# Reading a Nanobody Interface on a DUF1659 Domain Protein, Step by Step

The target is a DUF1659 domain-containing protein from Bacillaceae, and the binder is a nanobody (VHH).

Target sequence: MAQTVAAATSLRIYFETGMNEKGDPIYKSKTLSNVKNSATADQLHQAAQAFGSLSEHPVNSVQRNDTFDVIA

Starting nanobody sequence: DVQLVESGGGLVHPGGSLRLSCAASGRTSSIVAVGWFRQAPGKDREFVAAIFFALDLTYYADSVQGRFTISRDNDKNSVYLQMNSLKPEDTAVYYCAAVAPNTYSDYDSFLIYWGRGTQVTVSS

This is the structural model for those sequences.
């Protein structure tokens, strides 16, 4: 019987760093690795906002990325 | 409020190591993250490393990745920055900063408390 098993969790934070020549926003991201799979949305949100407070750029959006192994 | 005191700075030869400490006192239970920053003469302050308490998660600037390690000692209300393989370009005043929720705001916001800094000099 095949199963999925959590392998990695990361937190990607997008922030706006400026505008291009056409006036479109330029986004950059930072990825915080080695997040425990048990992390809650509240904990992830708090970490992202704390990161934003420590950086010079406002946080635009925050993503959780999970990778699962598929095994038999 | 929160008071931060850095220590452990000094003079070291290139390739050497130093361990910086950031001791927190006051209302430390509200702190959610601690970061280290540095400022060299004539340059802007730059981010070095951060630790986020609830997740026990660390993050490093590219320039120090693999050489510096940030850690926390809950028993001593202290955060450490282990700096290995030091280079002359690491010379700066190093500051710790603590992040806590702003309880006086209707919006979700954070307050940052800064230490006075400790000098690190890497010179042959």
């Amino acid at each position: 019987m095949a199963q999925t098993v959590a392998a990695a969790t990361s937190l990607r934070i997008y922030f706006e760093t400026g505008m291009n020549e056409k006036g479109d926003p330029i986004y950059k991201s930072k990825t915080l690795s080695n997040v425990k799979n048990s992390a809650t949305a509240d904990q992830l949100h708090q970490a992202a906002q704390a990161f934003g407070s420590l950086s010079e750029h406002p946080v635009n959006s925050v993503q959780r990325n999970d990778t699962f192994d598929v095994i038999a | 409020d929160v008071q931060l005191v850095e220590s452990g700075g000094g003079l070291v030869h290139p390739g050497g190591s130093l361990r910086l400490s950031c001791a927190a006192s006051g209302r430390t239970s509200s702190i959610v993250a601690v970061g280290w920053f540095r400022q060299a003469p004539g340059k802007d302050r730059e981010f070095v490393a951060a630790i986020f308490f609830a997740l026990d998660l660390t993050y490093y600037a590219d320039s120090v990745q693999g050489r510096f390690t940030i850690s926390r000692d809950n028993d001593k209300n202290s955060v450490y920055l282990q700096m290995n393989s030091l280079k002359p370009e690491d010379t700066a005043v190093y500051y710790c900063a603590a992040v806590a929720p702003n309880t006086y705001s209707d919006y979700d916001s954070f307050l940052i408390y800064w230490g006075r800094g400790t000098q690190v000099t890497v010179s042959s």

The structures here, and every verdict on binding, come from computer prediction and not from the bench. Whether any of these designs really binds is unknown.

## The site

The target offers a largely greasy helical face (A47, A50, F51, L54) edged by polar Q43, Q46, Q49 and S53. Beside it lie strand residues K30, T31 and L32 and the loop from S33 to K36.

In the starting model, the nanobody's CDR2 does much of the work. Its F52 sits against target L32, A47, A50 and F51, L55 against A39, Q43 and L44, L57 against L32 and V35, and Y59 against L32 and F51. From CDR3, F110 covers Q46 and Q49, V99 meets A50 and L54, and I112 meets S53. V32 in CDR1 rests on Q46.

Each step below tests mutations on the baseline, the best design so far.

## CDR2 on the strand, CDR1 and CDR3 on the helix

Q: Compare the variant carrying L57→I and Y59→K with the baseline: which is predicted to bind the target more tightly?

A: The baseline is, so it stays. The variant's interface is not modelled reliably, so there are no new contacts to read. At 59, a charged lysine replaces an aromatic ring that sits on target L32 and F51, which may be costly, but the two mutations are not separated.

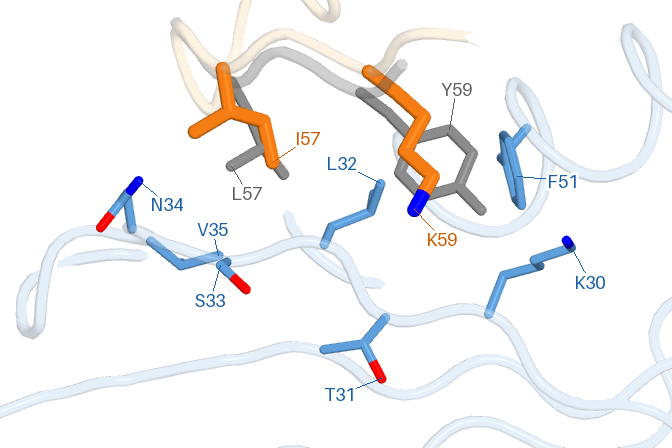
Binder mutations L57→I and Y59→K near target L32, V35 and F51, with the old side chains gray, the new ones orange and the target's residues blue. In every panel, a dashed line is a polar contact in that particular model; the text follows the consensus of the predictions, so the two can differ.

Q: Sorry for my English, but I want to ask: after V32→H and I112→H together, is the predicted binding to the target going down?

A: No, it is predicted to stay level, and the baseline is kept. H32 still covers target Q46 and adds a hydrogen bond to it, while H112 swaps packing on S53 for a hydrogen bond. Histidine is polar enough to suit these polar neighbors, which probably helps offset the lost greasy surface.

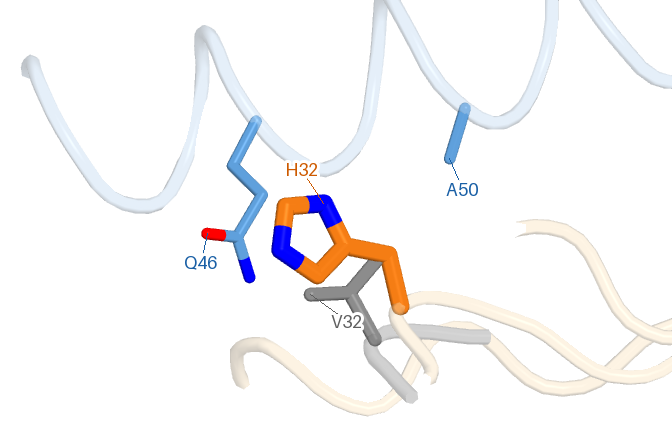
Binder mutation V32→H beside target Q46 and A50.

Q: Would a variant with L55→H and F110→R be a stronger or a weaker candidate for binding the target?

A: Weaker, by prediction, so the baseline stands. H55 trades target Q43 and L44 for K36, keeping A39. R110 makes only fleeting contact with Q49, A50 and S53, where F110 had sat firmly on Q46 and Q49. Both mutations give up greasy surface, a likely reason for the loss, though their shares are unknown.

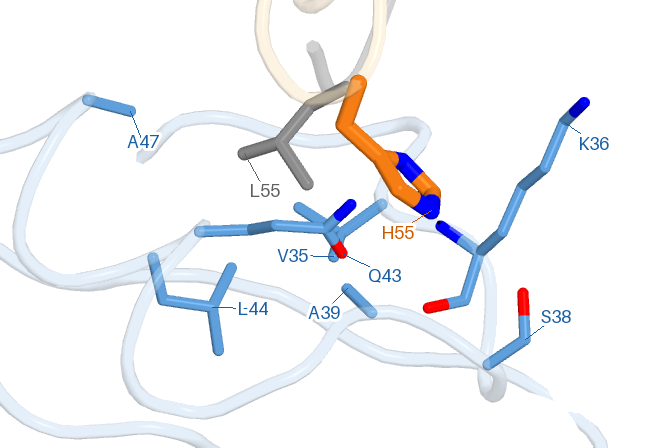
Binder mutation L55→H near target K36, A39, Q43 and L44.

Q: What's the predicted binding outcome of A33→P with F110→H?

A: A reduction, and the baseline remains. The model gives no dependable placement for this variant. A33 only grazes target A50 beforehand, whereas F110 has firm contacts on Q46 and Q49. Losing F110's larger, greasier ring may hurt, but proline at 33 could also be to blame.

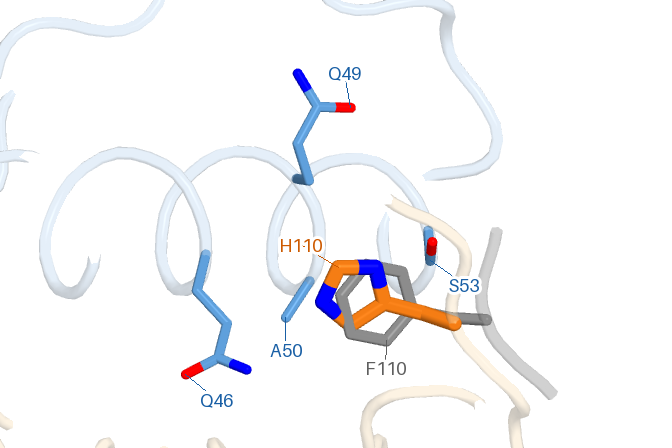
Binder mutation F110→H near target Q46, Q49, A50 and S53.

Q: Claim: the variant with F52→Y and L57→F and the baseline are predicted to bind the target about equally. True or false?

A: False; the variant is predicted to bind worse, and the baseline holds. Again the new interface is not modelled with confidence. F52 starts among target L32, A47, A50 and F51, a greasy setting where tyrosine's added hydroxyl may be unwelcome. The bulkier F57 is an equally open suspect.

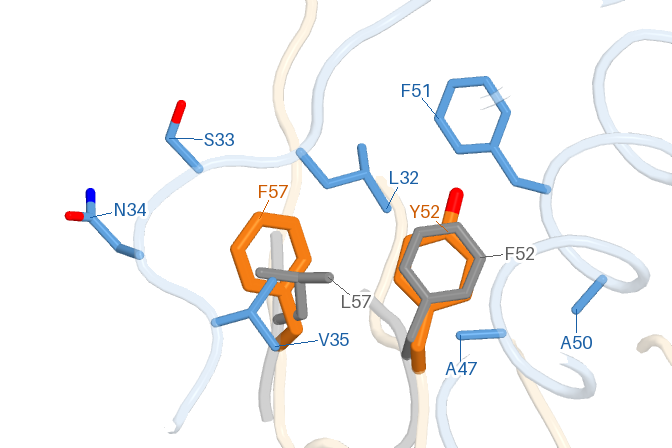
Binder mutations F52→Y and L57→F near target L32, V35, A47, A50 and F51.

## The CDR3 loop and the floor of CDR1

Q: True or false: D106→P with D108→Y makes the nanobody a weaker predicted binder of the target.

A: False; it is predicted to become a stronger one, and this variant is the new baseline. Neither position holds a steady target contact before or after, so the contacts don't explain the gain. Proline does stiffen a backbone, so a better-held loop is one possibility.

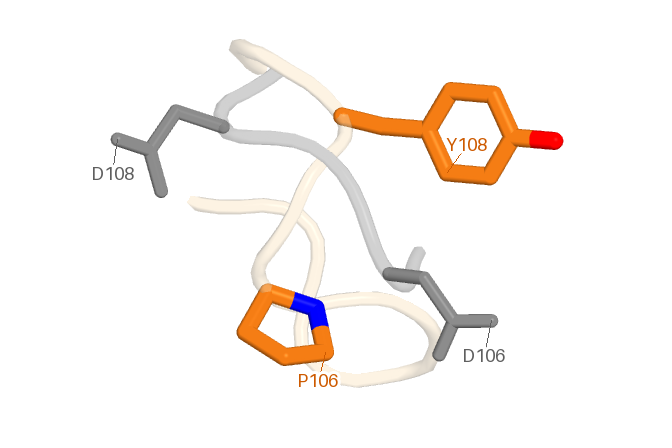
Binder mutations D108→Y and D106→P, with the old binder laid onto the new pose and no target residue close enough to be drawn.

Q: Compare the A33→Y and A97→I variant with the baseline: which is predicted to bind the target more tightly?

A: The baseline, which is therefore kept. The new side chains do gain contacts: Y33 reaches target A50, F51 and L54, and I97 settles on L54. Yet their neighbors shift, with F52 losing A50, L55 exchanging A39 for A47, and I112 exchanging S53 for L54. Perhaps the added bulk disturbs packing that already worked.

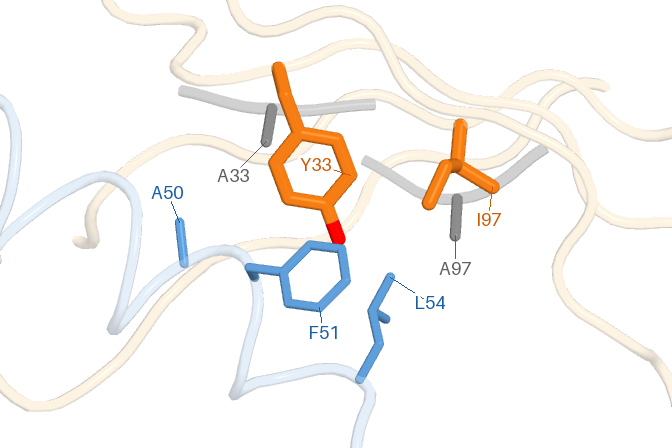
Binder mutations A33→Y and A97→I near target A50, F51 and L54.

## CDR2 at the loop, CDR3 at H45

Q: Sorry for my English, but I want to ask: after A54→V and L57→T together, is the predicted binding to the target going down?

A: No, it is predicted to go up instead, and the variant becomes the baseline. V54 now packs on target Q43, which A54 only brushed. T57 gives up V35 but keeps L32, and its side chain hydrogen-bonds to the backbone of S33. L55 gains V35 and A47 while losing A39, and F52 loses A47 and A50. A small polar side chain plausibly suits the exposed loop backbone, but the credit is shared.

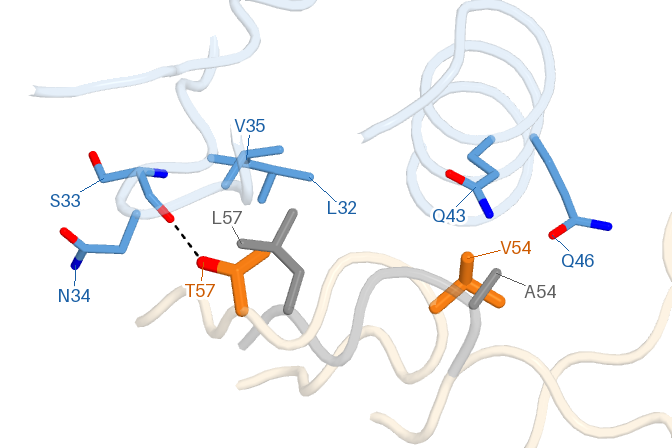
Binder mutations L57→T and A54→V near target L32, S33, V35 and Q43.

Q: Would a variant with L55→N and F110→Y be a stronger or a weaker candidate for binding the target?

A: Much weaker, by prediction, so the baseline stays. No trustworthy interface comes out of the model. In the baseline, L55 lies against target V35, Q43, L44 and A47, and F110 against Q46, Q49 and A50. Polar asparagine is a poor substitute for leucine's greasy surface, which may explain part of the drop.

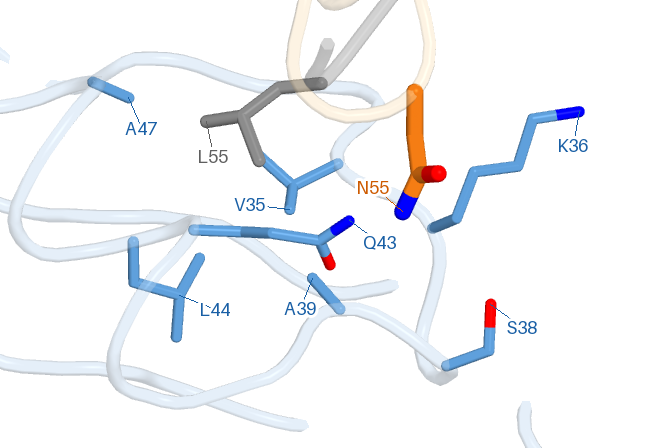
Binder mutation L55→N near target V35, Q43, L44 and A47.

Q: What's the predicted binding outcome of V54→P with Y108→D?

A: A large reduction, and the baseline is unchanged. P54 still packs on target Q43. Y108, which by now packs on H45, gives way to an aspartate that hydrogen-bonds to the same residue. F110 loses A50. These modest changes don't account for so big a fall.

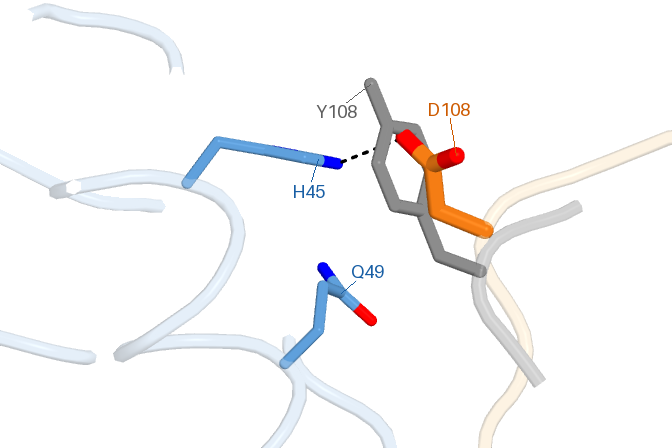
Binder mutation Y108→D near target H45 and Q49.

## CDR1 and CDR3 over the helix

Q: Claim: the variant with A97→E and F110→Y and the baseline are predicted to bind the target about equally. True or false?

A: True, about equally, so the baseline is retained. E97 packs on target L54. Y110 keeps Q49 and A50, adds S53, and its side chain hydrogen-bonds to the backbone of Q46. Elsewhere, F52 gains A50 and V99 gains S53, while F37 loses L54, Y108 loses H45 and I112 loses S53. Gains and losses seem to balance: tyrosine keeps the aromatic ring and adds a polar group.

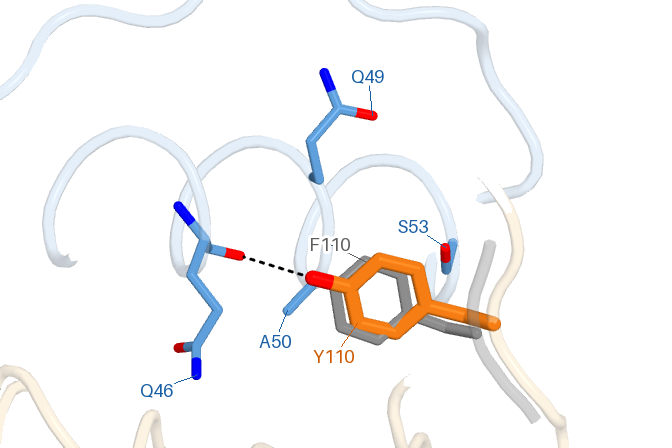
Binder mutation F110→Y near target Q46, Q49, A50 and S53.

Q: True or false: V32→Y with V99→F makes the nanobody a weaker predicted binder of the target.

A: True, it is predicted to become far weaker, and the baseline stays. The variant has no reliably modelled interface. V99 had packed on target A50 and L54, while V32 only skimmed Q46 and A50. Both replacements are much larger, so crowding is a reasonable guess.

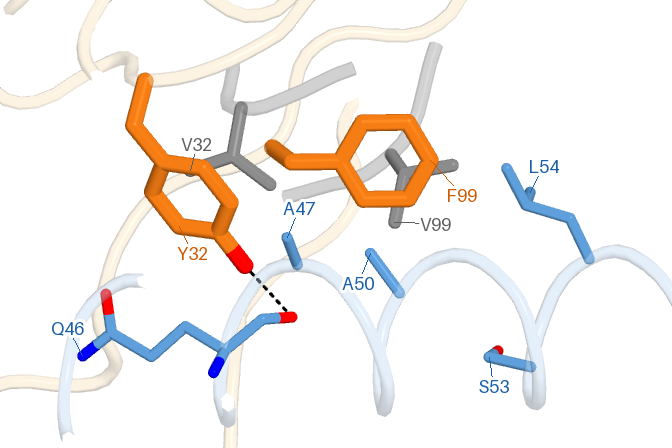
Binder mutations V99→F and V32→Y near target Q46, A47, A50 and L54.

Q: Compare the A33→I and F53→P variant with the baseline: which is predicted to bind the target more tightly?

A: The variant is, and it becomes the baseline. I33 packs on target A50, F51 and L54, where A33 merely touched A50. V32 gains A47 and A50, and F52 gains A47 but loses L54; I112 loses S53. P53, like F53, has no steady target contact. Isoleucine's extra greasy surface fits this patch and may drive the gain, though P53's share is unknown.

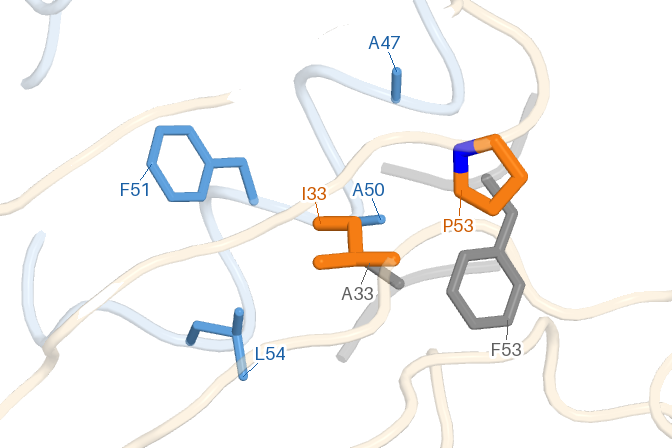
Binder mutations A33→I and F53→P near target A47, A50, F51 and L54.

## The outer edge of CDR2 and the tip of CDR1

Q: Sorry for my English, but I want to ask: after D56→E and Y59→L together, is the predicted binding to the target going down?

A: No, it is predicted to stay level, and the baseline is kept. E56 packs on target K36, which D56 only grazed, and their opposite charges are compatible. L59 holds L32 and F51 but drops K30 and T31, and T57 loses L32. The better contact at 56 may offset those losses.

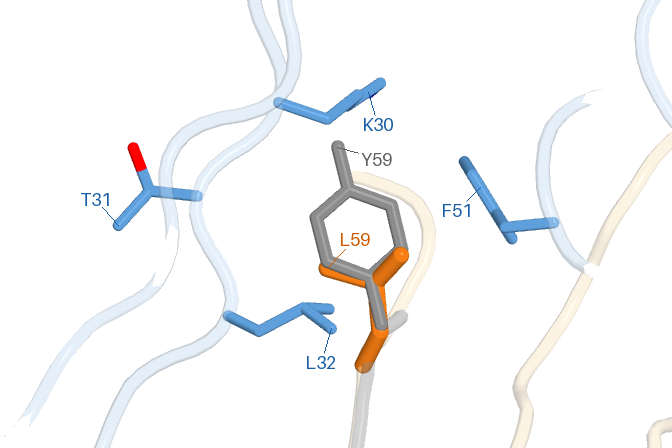
Binder mutation Y59→L near target K30, T31, L32 and F51.

Q: Would a variant with V32→N and Y59→W be a stronger or a weaker candidate for binding the target?

A: Far weaker, by prediction, so the baseline holds. N32 keeps target Q46 and A50 but loses A47, where a polar side chain has little to offer. W59 keeps K30, L32 and F51 but loses T31. Around them, F47 loses F51, F52 loses A47 and T57 loses L32. Which mutation does more harm is unclear.

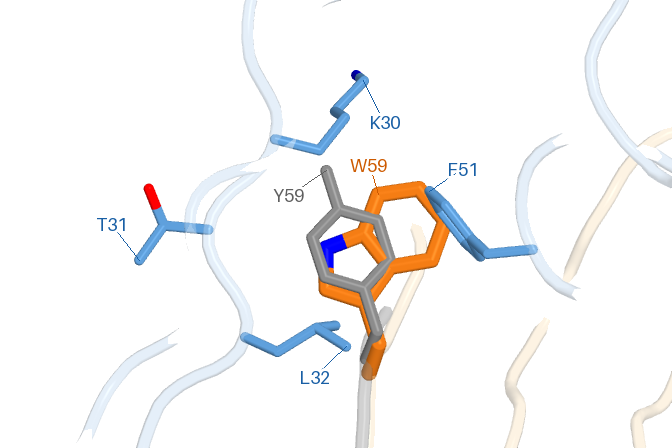
Binder mutation Y59→W near target K30, T31, L32 and F51.

Q: What's the predicted binding outcome of F52→I with Y59→L?

A: A large reduction, leaving the baseline in place. I52 only grazes target L32 and A47 and no longer reaches F51. L59 keeps K30, L32 and F51. V32 loses A47, F47 loses F51 and T57 loses L32. Since Y59→L stays level alongside D56→E, suspicion falls on F52→I, which removes a large aromatic surface.

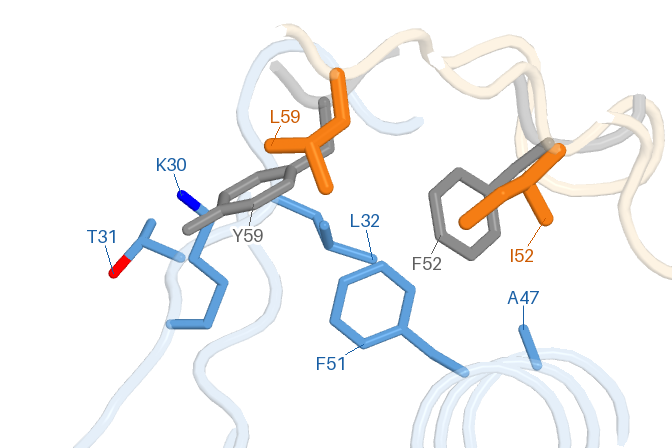
Binder mutations Y59→L and F52→I near target K30, L32, A47 and F51.

Q: Claim: the variant with V32→K and D56→Q and the baseline are predicted to bind the target about equally. True or false?

A: True, about equally, so the baseline is unchanged. K32 hydrogen-bonds to target Q46 and keeps A50 but loses A47. Q56 packs on K36, and F110 loses S53. New polar contact probably makes up for lost greasy contact.

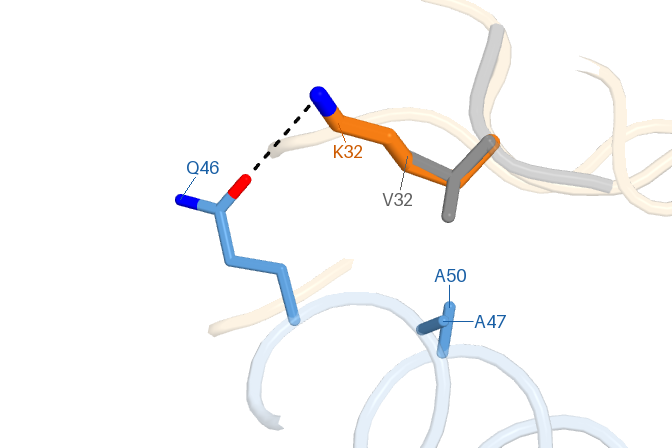
Binder mutation V32→K near target Q46, A47 and A50.

## The final design

The last baseline is the overall best, predicted to bind far better than the start. It carries A33→I, F53→P, A54→V, L57→T, D106→P and D108→Y.

Final nanobody sequence: DVQLVESGGGLVHPGGSLRLSCAASGRTSSIVIVGWFRQAPGKDREFVAAIFPVLDTTYYADSVQGRFTISRDNDKNSVYLQMNSLKPEDTAVYYCAAVAPNTYSPYYSFLIYWGRGTQVTVSS

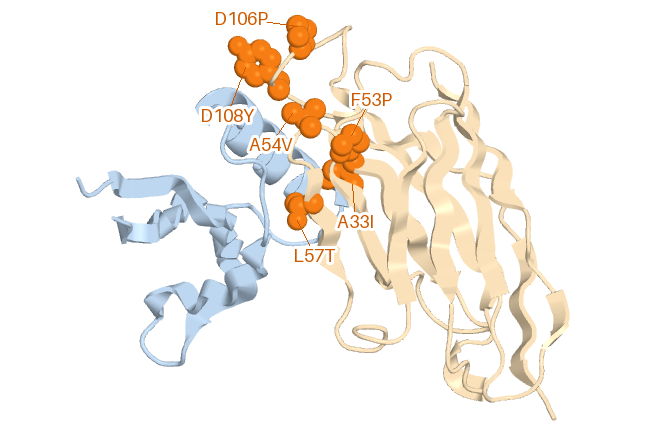
The whole final complex, with the target pale blue, the binder pale orange and the side chains that differ from the start shown as orange spheres.

## What this target wants from a binder

The predictions favor a greasy core facing target L32, A47, A50, F51 and L54. Phenylalanine at binder position 52 and leucine at 55 look central: every replacement tried there comes with a predicted loss, though always beside a second mutation. Position 33 favors isoleucine, while tyrosine and proline appear only in weaker variants. Valine serves at 99, where the one larger ring tried accompanies a steep drop.

Position 110 favors an aromatic side chain. Phenylalanine is the safe choice and tyrosine is tolerated once, whereas arginine and histidine appear only in losing pairs.

At the edges, polarity has a place. Threonine at 57 can reach the backbone of target S33, and valine at 54 covers Q43. Position 32, near Q46, accepts valine, histidine or lysine, but tyrosine and asparagine come with large losses. Position 56, near K36, accepts aspartate, glutamate or glutamine. Tyrosine remains the best-supported choice at 59; leucine passes once, while lysine and tryptophan occur only in weaker variants.

Proline at 106 and tyrosine at 108 come with a gain that contacts don't explain, a reminder that residues away from the target can matter too. The predictions advise against trading the greasy core for polar or charged groups, and against assuming that more bulk or more contacts means tighter binding.